Student: The site on this target, an HMA domain-containing protein from Methanosarcina, features a phenylalanine on a strand just ahead of a short helix. The target sequence is MKKAVVKVDWLLHPGDALAVEKHLRMHPGIKHVEVSPVSGVAIVEYDESLITVGGIQHIVAECGYHCRVFRPHDIRGEHET

The starting design, an 89-residue helical minibinder, is SRLLRELMELMREMIADFNAWLERVRRMFKERGLELSGEEEELIEELEEIEEEFEEEEEEGPEPEEIMELIIRFNKPKNKLYKRIEAQQ

The predicted pose of the binder on its target:
Amino acid sequence: MKKAVVKVDWLLHPGDALAVEKHLRMHPGIKHVEVSPVSGVAIVEYDESLITVGGIQHIVAECGYHCRVFRPHDIRGEHET
Amino acid sequence: SRLLRELMELMREMIADFNAWLERVRRMFKERGLELSGEEEELIEELEEIEEEFEEEEEEGPEPEEIMELIIRFNKPKNKLYKRIEAQQ
Repeated sequence: MKKAVVKVDWLLHPGDALAVEKHLRMHPGIKHVEVSPVSGVAIVEYDESLITVGGIQHIVAECGYHCRVFRPHDIRGEHET
Repeated sequence: SRLLRELMELMREMIADFNAWLERVRRMFKERGLELSGEEEELIEELEEIEEEFEEEEEEGPEPEEIMELIIRFNKPKNKLYKRIEAQQ
């Protein structure tokens, strides 16, 4: 299990946070998701054996949005990409 | 580092968005003769405490892990408050 912070860029309408949350929650690799309609920030708990960060980004893109994803693993500073 | 800058920027944006939203909520409630409940005010206080913690981290030289934790802690009470206000619409 991993956590990711996802910032969804609201290009169209603020009310679409629930649509993104719904689409993320439907994927079996997503165990918990909370998308903030106030800020567009989602805290996503996911099974990295079932879905990757790229998969999360793809689901958000299918909803029509771009996003940035922050992972605790990247924060530890052992990788540069 | 770039990652730390991005996390700091994200936390600042979340706080700014929340405060702007809360100001609109308070104005709307005042215009309608409504008051926030004690439970809602407690959520606001929790969020303000996290904001203060962030301000302290900004001054002390934050670590990426600390900022990530604040972001995660901020999101939950913010969402609870939003859902409560939305239910009153």

How should I read the mutations made to it?

Tutor: Each candidate is compared with the best design so far, the parent sequence. All structures and outcomes here are model predictions, untested by experiment.

Student: What do L3V and N75L do together?

Tutor: They are predicted to be very harmful. In the parent, binder L3 on helix 1 rests against target F70 and I75, and N75 on helix 3 against target I43. The candidate has no reliable docked structure, and neither mutation can be singled out.

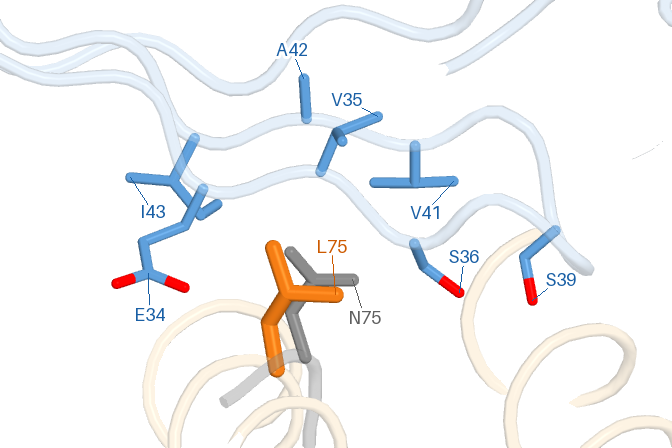
N75L near target E34, S36 and I43, with the old side chain gray, the new one orange and target residues blue. Each close-up shows one of several predicted models, with close polar atoms joined by dashes; the text follows the consensus of the predictions, so the two can differ.

Student: And E6F?

Tutor: It ranks far lower. Binder E6 lies against target F70, so an aromatic partner might seem natural, yet the model cannot place this candidate with confidence.

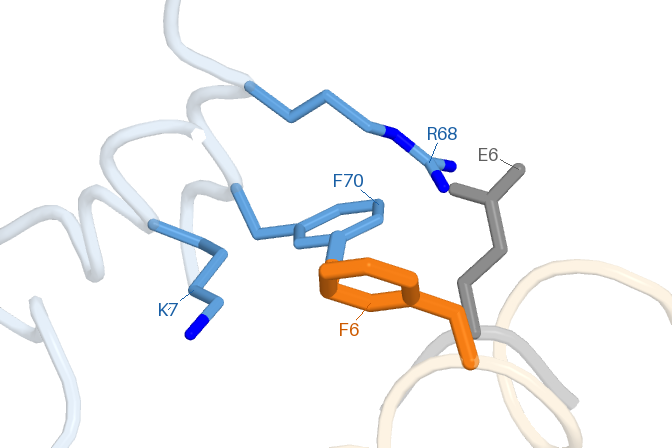
E6F beside target K7, R68 and F70.

Student: What about N75F alone?

Tutor: It is a poorer predicted binder. The ring reaches beyond target I43 to E34, V35, S36 and V41, but binder N79 trades its hydrogen bond with target S36 for one with E34, and binder K78 leaves target V38. The added bulk may displace its neighbors.

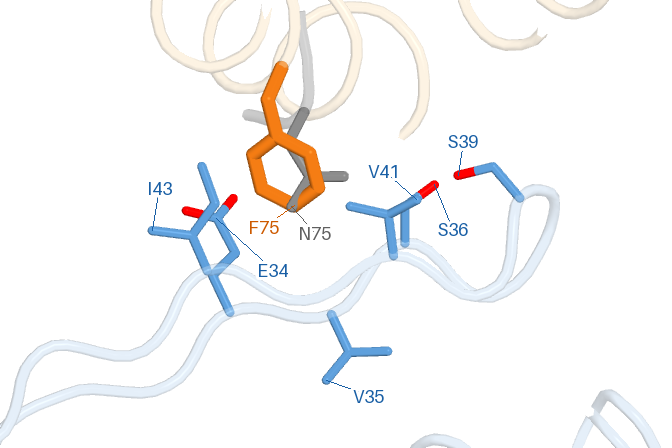
N75F among target E34, V35, S36, V41 and I43.

Student: How do F18W and W21R fare?

Tutor: The pair ranks lower, with an uncertain binding mode. On helix 1, W21 covers target V38, which F18 only grazes. Replacing that cover with a charge may hurt, though crowding by W18 could too.

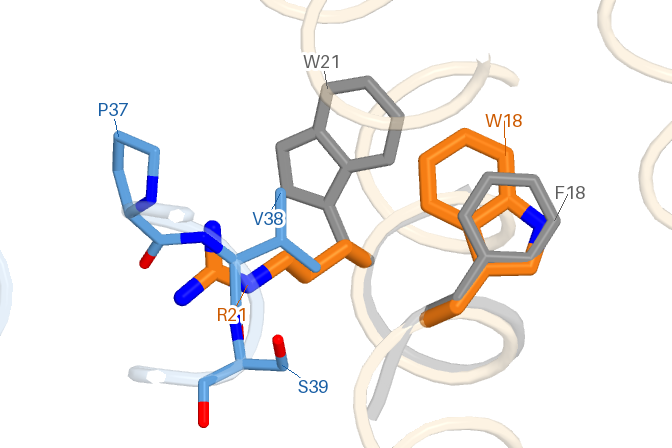
F18W and W21R, overlaid on the earlier pose, near target P37, V38 and S39.

Student: P64A with M68S?

Tutor: They are predicted to destabilize the complex severely, and no dependable pose emerges. On helix 3, P64 touches target I75, while M68 spans target V5, F70, R71 and I75. Serine is probably too small and polar for that patch, but its effect isn't isolated.

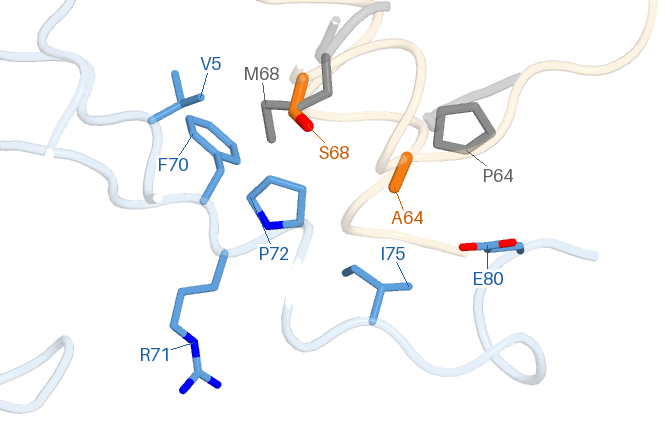
P64A and M68S near target V5, F70, R71 and I75.

Student: Suppose the mutation is M68I.

Tutor: That is expected to reduce affinity, and the docking is again uncertain. Isoleucine is still hydrophobic, but it is shorter and branched, so it may lack methionine's flexible reach between target V5 and I75.

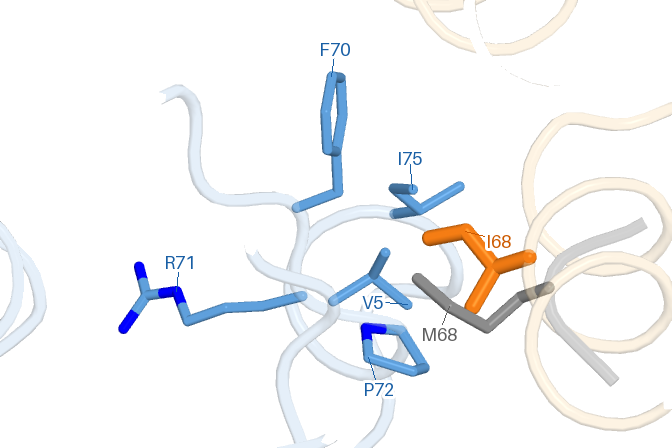
M68I facing target V5, F70 and I75.

Student: What happens with N75H and N79V?

Tutor: This is a better predicted binder and becomes the parent sequence. Where asparagine only met target I43, H75 also packs against E34, S36 and A42 and hydrogen-bonds to the E34 backbone. V79 still touches target S36, although binder positions 78 and 79 both lose their hydrogen bonds to it. A ring that can bond with a strand's backbone plausibly suits this spot, but the credit belongs to the pair.

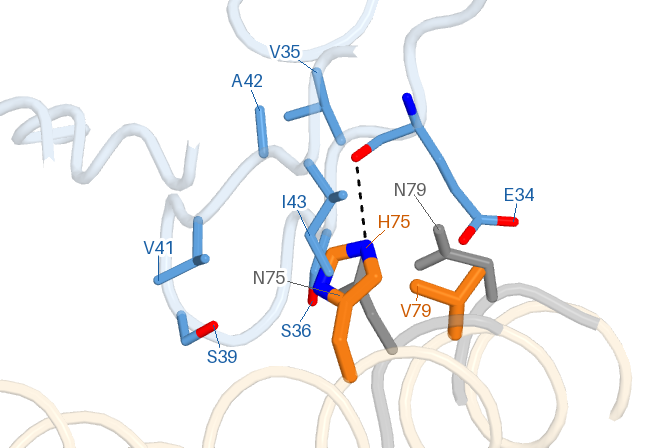
N75H and N79V near target E34, S36, A42 and I43.

Student: E6Y with E13R?

Tutor: They rank much lower, with no trustworthy pose. Binder E6 sits against target F70, and E13 now only brushes target K7. With K7 and R68 nearby, losing negative charge may be costly, which would also fit E6F.

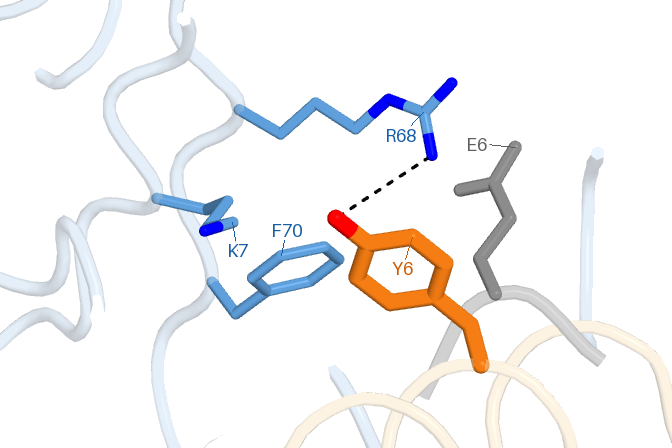
E6Y near target K7, R68 and F70.

Student: What of L3M and L10T?

Tutor: They are predicted to be harmful. M3 settles onto target F70 and I75, which L3 scarcely reaches in this parent, and binder E9 gains a salt bridge with target R68. However, T10 keeps only target K7 and loses leucine's contact with F70, perhaps outweighing those gains.

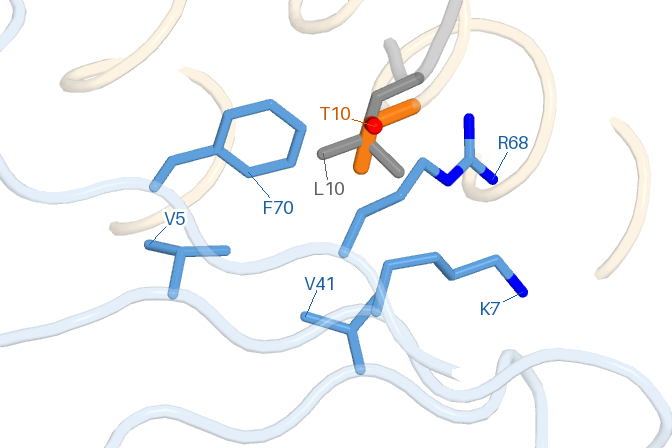
L10T near target K7 and F70.

Student: And L3M with L7K?

Tutor: These are expected to reduce affinity sharply, and the model finds no convincing pose. Binder L7 lies on target F70, where lysine would bring a charge against a nonpolar ring. That is a plausible cause, though L3M is never seen alone.

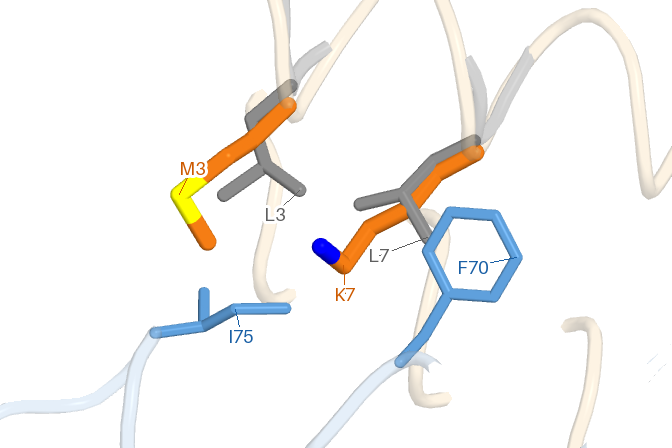
L3M and L7K, overlaid on the earlier pose, near target F70 and I75.

Student: What does P77A do?

Tutor: It ranks far lower and cannot be docked reliably. Binder P77, in helix 3, has no lasting contact with the target, so contacts don't explain this. Proline may influence the helix's shape.

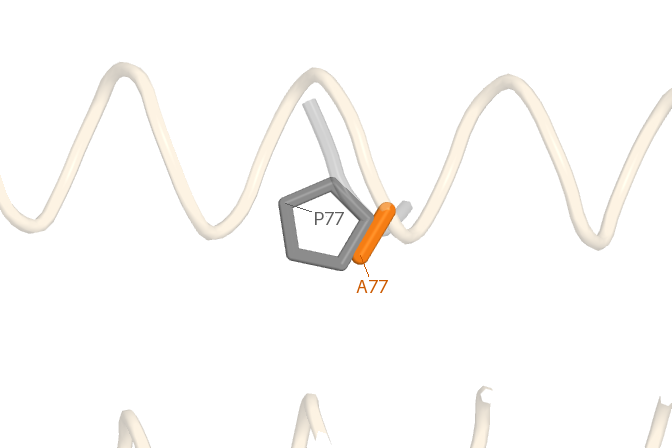
P77A, with no target residue close enough to be drawn.

Student: How about L3W?

Tutor: It is predicted to be helpful and joins the parent sequence. Tryptophan packs against target F70 and I75, which leucine only skims, and binder L7 now reaches I75 too. The broad indole ring probably fills out this hydrophobic patch.

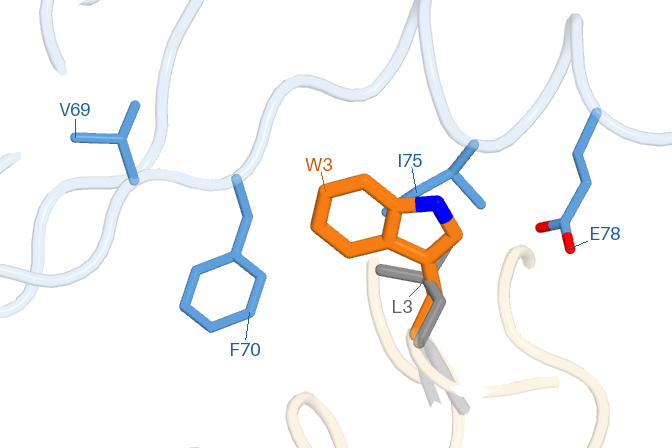
L3W beside target F70, I75 and E78.

Student: And K78E?

Tutor: It is expected to enhance affinity greatly, and it is carried forward. Binder K78 touches target V38 and hydrogen-bonds to S39. Glutamate keeps both and adds a hydrogen bond to S36, likely because a carboxylate can accept bonds from serines on either side of this loop. Binder H75 also gains a bond to the target's V41 backbone, while giving up packing on S36 and A42, and binder I72 leaves target I43.

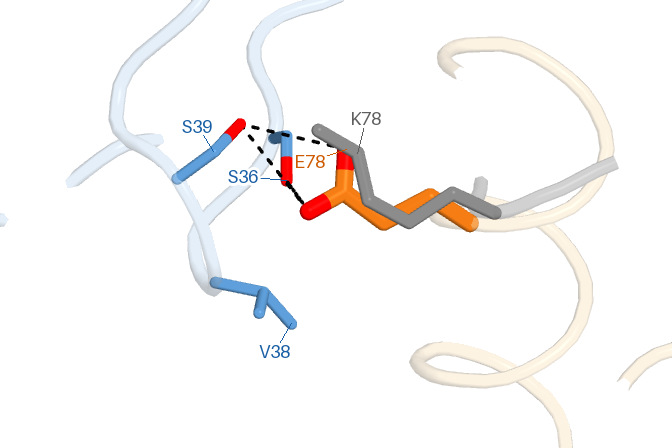
K78E at target S36, V38 and S39.

Student: What about Y82F?

Tutor: It is predicted to be harmless but no real gain, so the parent keeps Y82. Either ring, on helix 3, covers target P37 and V38, suggesting the hydroxyl adds little.

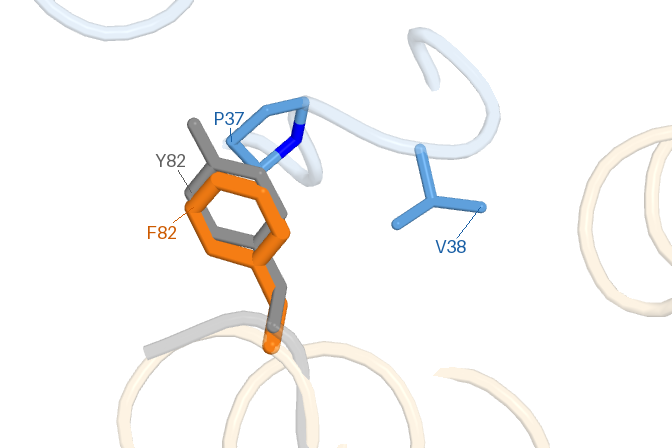
Y82F against target P37 and V38.

Student: M14K together with H75Q?

Tutor: That candidate is a poorer predicted binder. K14, on helix 1, retains methionine's contacts with target S39 and V41 and adds a hydrogen bond to S39. Q75 preserves histidine's backbone bonds but stops packing on V41, and binder K83 loses its salt bridge to target E34. Reduced packing or a partly buried lysine could be responsible.

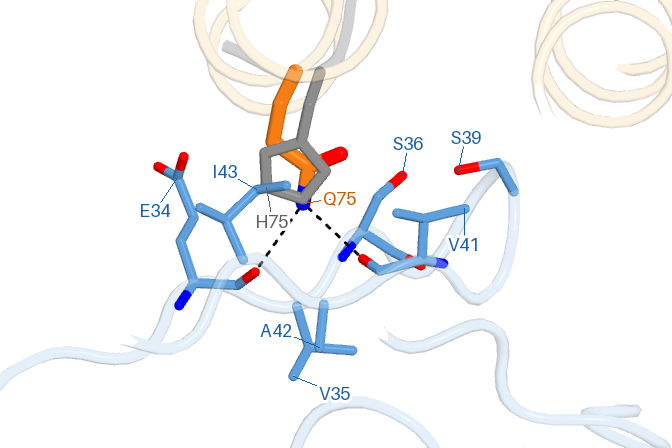
H75Q near target E34, V41 and I43.

Student: What if the binder has E78R?

Tutor: It is predicted to destabilize the complex markedly. Arginine only grazes target S36, S39 and V41, losing glutamate's hydrogen bonds and its packing on V38, and binder H75 loses its bond to V41. Together with lysine, this suggests the loop prefers a shorter, negative acceptor to a long, positive donor.

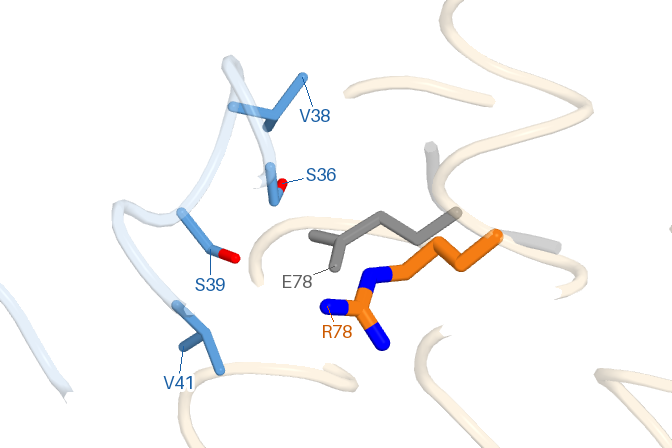
E78R near target S36, V38, S39 and V41.

Student: S1Q and I72F?

Tutor: They rank lower. Binder position 1, in a terminal loop, loses a faint contact with target E78. On helix 3, F72 extends from isoleucine's partner, target V5, to K3, I43 and P72. Contact grows, so it doesn't readily explain the drop.

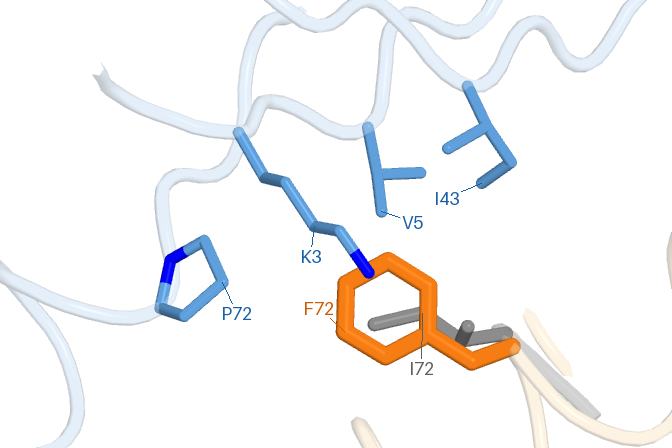
I72F among target K3, V5, I43 and P72.

Student: And L10Q with P64G?

Tutor: They are predicted to be harmful. Q10 still meets target K7 and F70, and G64, like the proline, hardly reaches target I75. With those contacts unchanged, the cause might be a polar amide against F70 or glycine loosening helix 3.

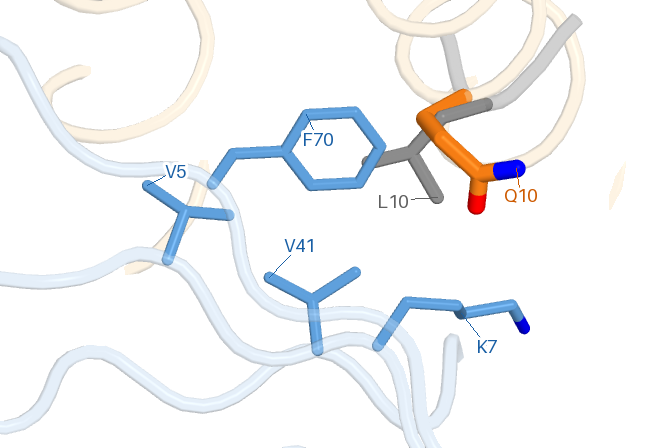
L10Q near target K7 and F70.

Student: Which design comes out best overall?

Tutor: The one carrying L3W, N75H, K78E and N79V. It ranks far higher than the start, with a confidently predicted interface. Its sequence is SRWLRELMELMREMIADFNAWLERVRRMFKERGLELSGEEEELIEELEEIEEEFEEEEEEGPEPEEIMELIIRFHKPEVKLYKRIEAQQ

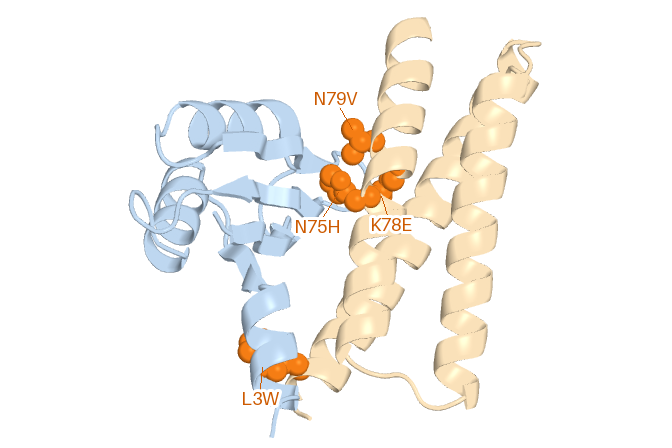
The final complex, with the target pale blue, the binder pale orange and side chains that differ from the start as orange spheres.

Student: So what does this target want from a binder?

Tutor: The predictions favor nonpolar cover around target F70, I75 and V5: a large tryptophan at binder position 3 and flexible methionine at 68, with L7, L10 and I72 retained. Across the site, they favor glutamate at 78 for target S36 and S39, and histidine at 75, paired with V79, for the backbone of target E34 and V41. Target V38 is covered by binder W21 and by tyrosine or phenylalanine at 82, while binder E13 and K83 form salt bridges with target R68 and E34.

They disfavor positive charge at binder position 78, aromatics at 6, phenylalanine at 75 and alanine in place of P77. Polar residues at 7, 10 and 68 also look unfavorable, though that evidence comes only from paired mutations.